The target is a domain of human myosin phosphatase Rho-interacting protein (MPRIP): KPIYGGWLLLAPDGTDFDNPVHRSRKWQRRFFILYEHGLLRYALDEMPTTLPQGTINMNQCTDVVDGEGRTGQKFSLCILTPEKEHFIRAETKEIVSGWLEMLMVYPR

The starting binder is a 124-residue nanobody: EVQLVESGGGLVQPGGSLRLSCAASGFRFSAYTMAWYRQAPGKGRELVARIYTGGSTYYADSVKGRFTISRDNAKNTLYLQMNSLRPEDTAVYYCAAKLFRGPIDYTEDAYDYWGQGTLVTVSS

The two are predicted to dock like this:
């Protein structure tokens, strides 16, 4: 059921990177799990039974794009849904590239 | 160079206690899920206990209530406190480390690093 996972940094909900106050906000370390049916959930630890802090329905995702232009951060992605934008950041290029490969199949 | 070095094994009478230690080096210990496995003579390797990076634990049914896994991230050390030992606990005990990253399958116990093991013998 789970097919991909790992620790990522998640920008706080409602972060507007055009607002200087928001750009100083601390990104949140979360363990992400992608399930084969398109649910992307994140939680405070790697146990699959841990209550998630939130979820992203990748089946409703409209785009997954490079995030550096928006966030000013290396190795970041923007996941666009009709309701909001989600910004994630990885520690290395290899990690973010693996996530992009897994997530980019969803937008249509 | 990654190393996992177990210690604390030995001979103990039934009902006794032992504390195993696993000293880790060469990787970011606090980022890894840690586990103890054991292998009795002529048998396969089995999970004893697991401790996740956030401190949550899992125990095999055969050791619940008797064994306690813990970690000290400041000392890069994993511990297994074994109480009420039984002859069936006789095995080589292995320390293992896993970084949950990339393709994952929670039904599969594939660990990145393993120690050489420490022998625990429970006998009169």

The site combines a stretch of target strands, including Tyr4, Gly5, Trp7, Arg29 and Phe31, with a loop running from Asp45 to Pro48 and a helix bearing Ile95 and Met102. The nanobody's CDR2 sits against the loop, while its CDR3 lies along the strands and reaches the helix. Numbering is sequential along each chain and follows no antibody scheme.

All the structures and binding outcomes here are computed, and none has been measured. Each mutant is built on and compared with the best design so far, called the reference.

The first mutant carries P103L in CDR3 and is predicted to impair binding. Pro103 rests against the target's Tyr4, but with leucine there the nanobody cannot be placed reliably. Leucine may fit this spot poorly, though there are no trustworthy new contacts to show why. The starting design remains the reference.

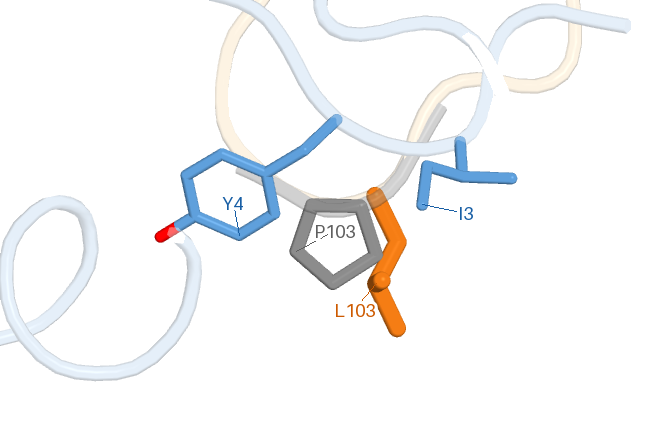
P103L near the target's Ile3 and Tyr4, with the old side chain in gray, the new one in orange and target residues in blue. Throughout, dashed lines are the polar contacts of just the one model drawn; the discussion ignores those that don't recur across predictions.

F100Y, also in CDR3, is predicted to improve binding. Tyrosine lies against the target's Phe31 and Glu46, just as phenylalanine does, so the contacts do not explain the gain. A ring with a hydroxyl may simply suit a spot that is part aromatic and part charged. This mutant becomes the reference.

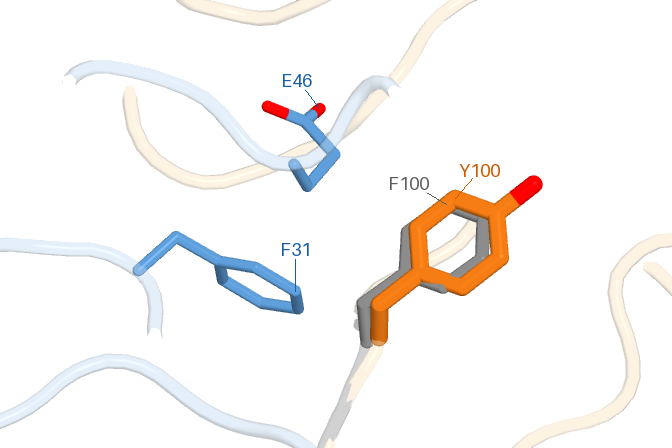
F100Y with the target's Phe31 and Glu46.

In CDR2, the swap T53A is predicted to be harmful. Thr53 touches the target's Glu46 and hydrogen-bonds to it through both backbone and side chain. Alanine keeps the backbone bond and meets the target's Trp7, but has no hydroxyl to offer. Nearby binder residues pick up contacts with the target loop, while the binder's Ile104 loses its backbone bond to the target's Ile3. The new contacts apparently do not make up for the lost ones.

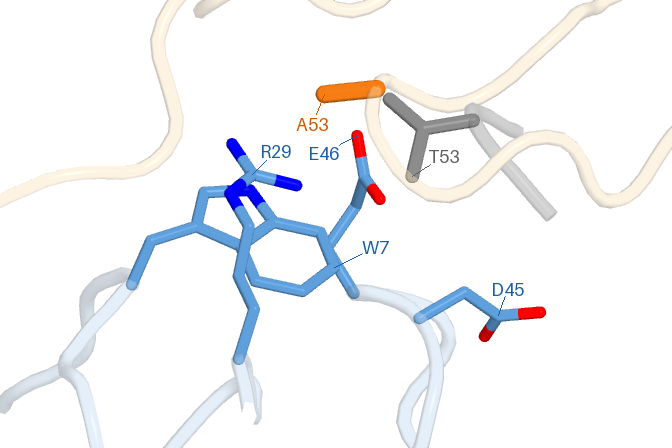
T53A among the target's Trp7, Arg29, Asp45 and Glu46.

T53L, at the same position, is predicted to impair binding severely. No dependable model of the complex emerges. Leucine lacks the hydroxyl that bonds to the target's Glu46, and its extra bulk may crowd the loop, which would explain why it fares worse than alanine.

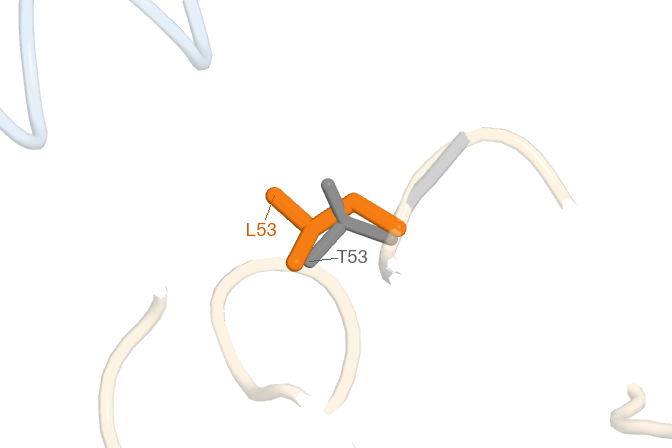
T53L, with the reference binder overlaid on the mutant's pose and no target residue close enough to draw.

With S56M, another CDR2 swap, the prediction is again much weaker binding. In the reference, Ser56 hydrogen-bonds to the target's Asp45, whereas the mutant has no well-defined bound position. A long, nonpolar side chain is probably a poor substitute for a small hydroxyl beside this acidic residue.

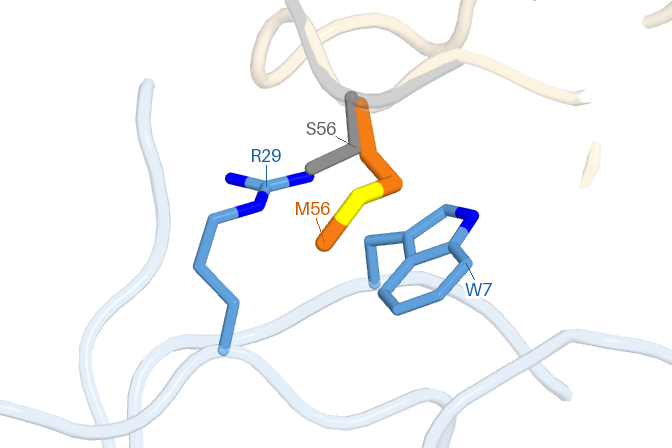
S56M with the target's Trp7 and Arg29, the reference binder overlaid on the mutant's pose.

Back at binder position 53, T53S is predicted to be helpful. Serine preserves the backbone and side-chain hydrogen bonds to the target's Glu46 while giving up threonine's packing against it. Elsewhere, the backbone of the binder's Ala31 now bonds to the target's Trp7, and the binder's Ser56 settles against the target's Met47. Taken with alanine and leucine, this suggests that the position prefers a hydroxyl with as little bulk as possible. Ser53 joins Tyr100 in the reference.

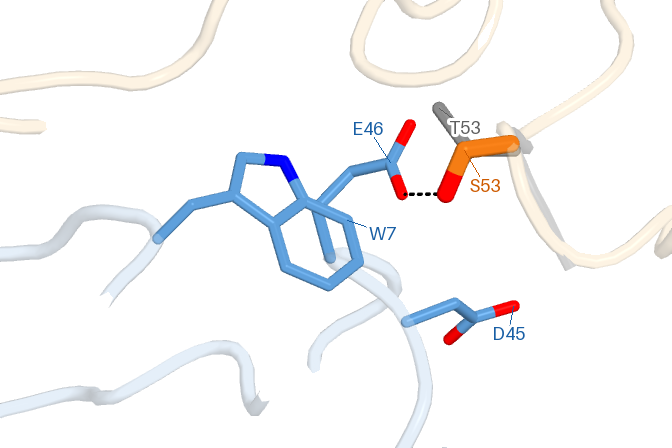
T53S beside the target's Trp7, Asp45 and Glu46.

Y106H, in CDR3, is predicted to be very harmful. Tyr106 nestles against the target's Pro2, Ile33 and Pro48 and hydrogen-bonds to the target backbone at Glu46. With histidine, the binding mode becomes uncertain. The smaller, more polar ring probably cannot both cover that hydrophobic patch and reach the backbone.

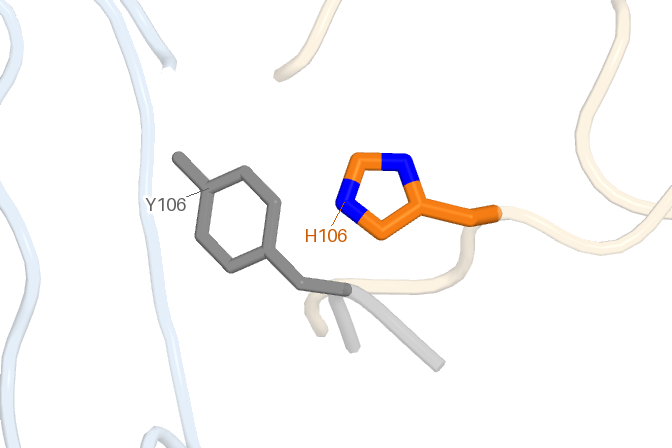
Y106H, with the reference binder superimposed on the mutant's pose and no target residue within drawing range.

The CDR3 swap R101Q is predicted to impair binding sharply. Arg101 leans on Ile95 of the target helix, and the glutamine mutant yields no reliable complex. Arginine's long hydrocarbon stem may provide packing that glutamine cannot, although that contact hardly accounts for so large a loss.

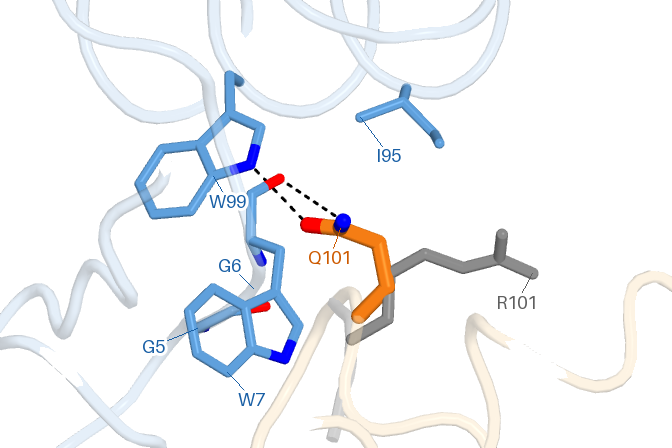
R101Q with the target's Gly5, Gly6, Trp7, Ile95 and Trp99.

Pairing R101F with P103N is predicted to do great harm. The original residues contact the target's Ile95 and Tyr4, respectively, and their replacements leave the nanobody without a convincing placement. A rigid ring may fit badly against the helix, or a polar amide may be a poor partner for the tyrosine. The effects cannot be separated here.

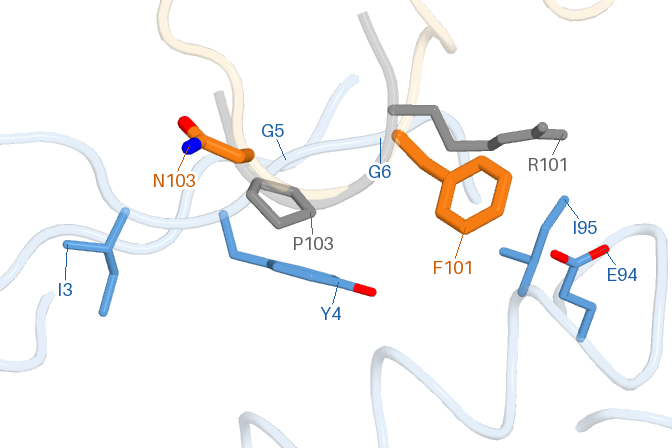
R101F and P103N with the target's Ile3, Tyr4, Gly5, Gly6, Glu94 and Ile95.

A mutant combining G102N and P103L is predicted to bind far more weakly. In the reference, Gly102 pairs backbone to backbone with the target's Gly5, next to the contact between the binder's Pro103 and the target's Tyr4. The mutant's pose is too uncertain to interpret. A side chain at position 102 could hinder the close approach of the backbones, but P103L is unfavorable alone in the starting design, so G102N cannot take all the blame.

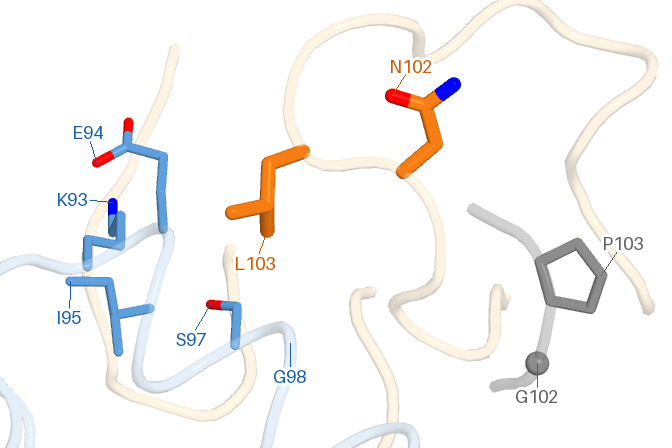
G102N and P103L with the target's Lys93, Glu94, Ile95, Ser97 and Gly98, the reference binder overlaid on the mutant's pose.

Together, A31D in CDR1 and P103M in CDR3 are predicted to improve binding. Asp31 keeps the backbone bond to the target's Trp7, adds packing against it and forms a salt bridge with the target's Arg29. Met103 retains proline's contact with the target's Tyr4 and extends to Met102 on the target helix, perhaps because its unbranched chain reaches where leucine's cannot. The backbone of the binder's Gly54 also gains a bond to the target's Asp45. Either swap or both could be responsible, and both pass into the reference.

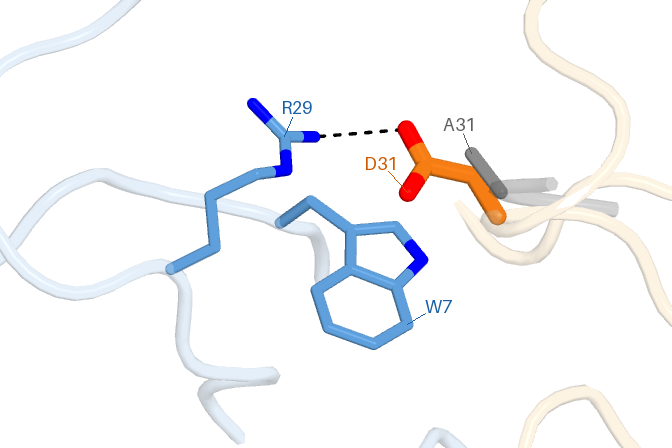
A31D with the target's Trp7 and Arg29.

Y52R in CDR2, combined with I104W in CDR3, is predicted to be highly harmful. Tyr52 lies across the target's Glu46 and Met47, while Ile104 fits against the target's Pro2, Tyr4 and Gly5. No credible bound arrangement remains after the swaps. Arginine might seem a good match for an acidic loop, but it sacrifices the aromatic face, and tryptophan may be too large for isoleucine's place. Either could cause the loss.

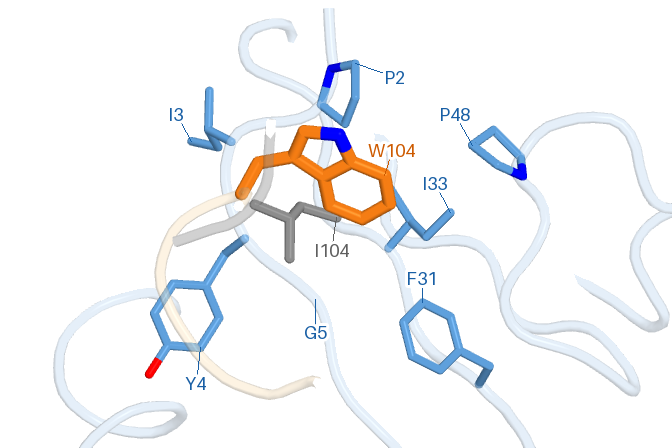
I104W among the target's Pro2, Ile3, Tyr4, Gly5, Phe31, Ile33 and Pro48.

The single swap Y52L is predicted to impair binding. Leucine still touches the target's Glu46 and Met47 and adds Asp45, and the binder's Ser53, Tyr100 and Ile104 gain packing too. However, the binder's Gly54 loses its bond to the target's Asp45, and its Met103 no longer reaches the target's Met102. The flat tyrosine ring may seat the nanobody in a way that extra packing cannot replace.

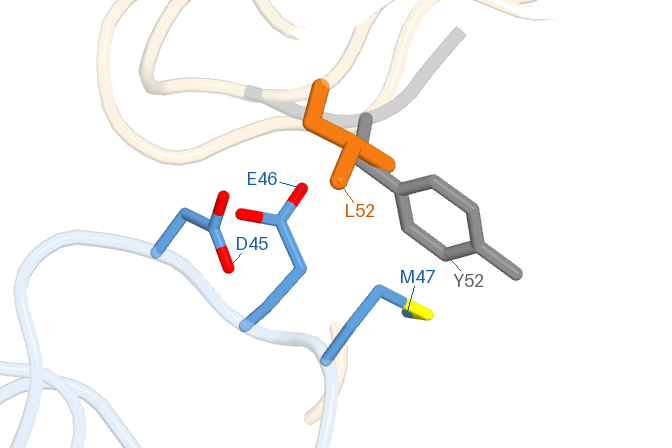
Y52L against the target's Asp45, Glu46 and Met47.

Making Y52R and G54Y together in CDR2 is predicted to impair binding greatly. The reference meets the target's Glu46 and Met47 with Tyr52 and bonds to the target's Asp45 through the backbone of Gly54, but the mutant cannot be positioned with any certainty. Tyrosine may not fit where glycine sits. Both mutants containing Y52R fare badly, which casts suspicion on arginine, though neither tests it alone.

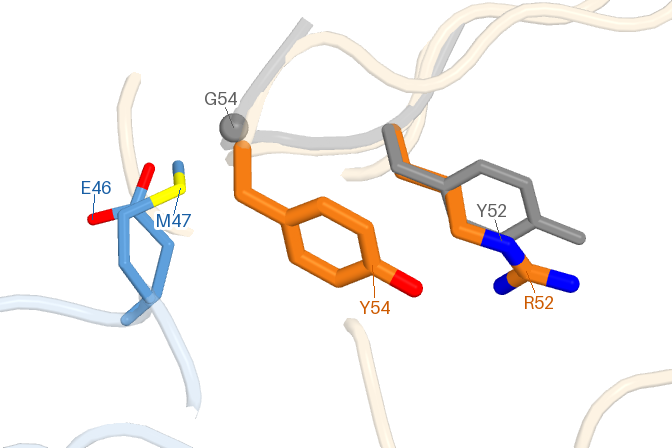
Y52R and G54Y with the target's Glu46 and Met47, the reference binder overlaid on the mutant's pose.

The best design of the series carries A31D, T53S, F100Y and P103M, has a confidently modelled interface, and is predicted to bind far better than the start: EVQLVESGGGLVQPGGSLRLSCAASGFRFSDYTMAWYRQAPGKGRELVARIYSGGSTYYADSVKGRFTISRDNAKNTLYLQMNSLRPEDTAVYYCAAKLYRGMIDYTEDAYDYWGQGTLVTVSS

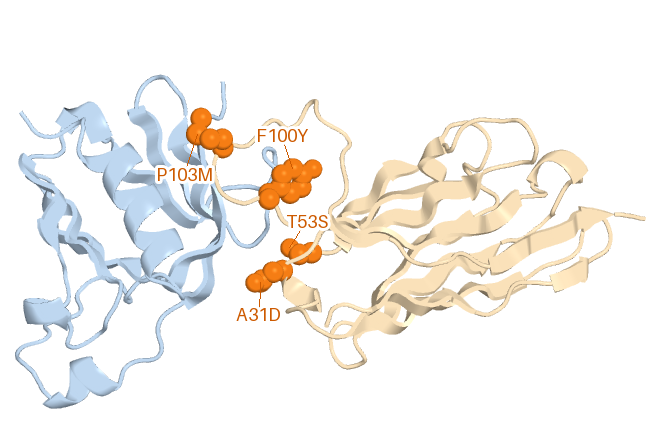
The whole final complex, with the target in pale blue, the binder in pale orange and the side chains that differ from the start as orange spheres.

Against this target, the predictions favor a binder that surrounds the target's Glu46 with hydrogen bonds and aromatic rings. In the nanobody, Thr33, Ser53 and Tyr106 supply the bonds, and Tyr52 and Tyr100 supply the packing. Binder position 53 does best with a small hydroxyl side chain, and its neighbors Gly54 and Ser56 stay small in the best design.

Along the target's strands and helix, the favored CDR3 keeps a long Arg101, a Gly102 that pairs with the target backbone, and hydrophobic coverage from Ile104 and Tyr106. The predictions also favor, as a pair, an acidic Asp31 facing the target's Arg29 and a flexible, nonpolar Met103 spanning the target's Tyr4 and Met102. On the binder, they argue against bulky nonpolar side chains at 53 or 56, leucine at 52 or 103, glutamine at 101 and histidine at 106.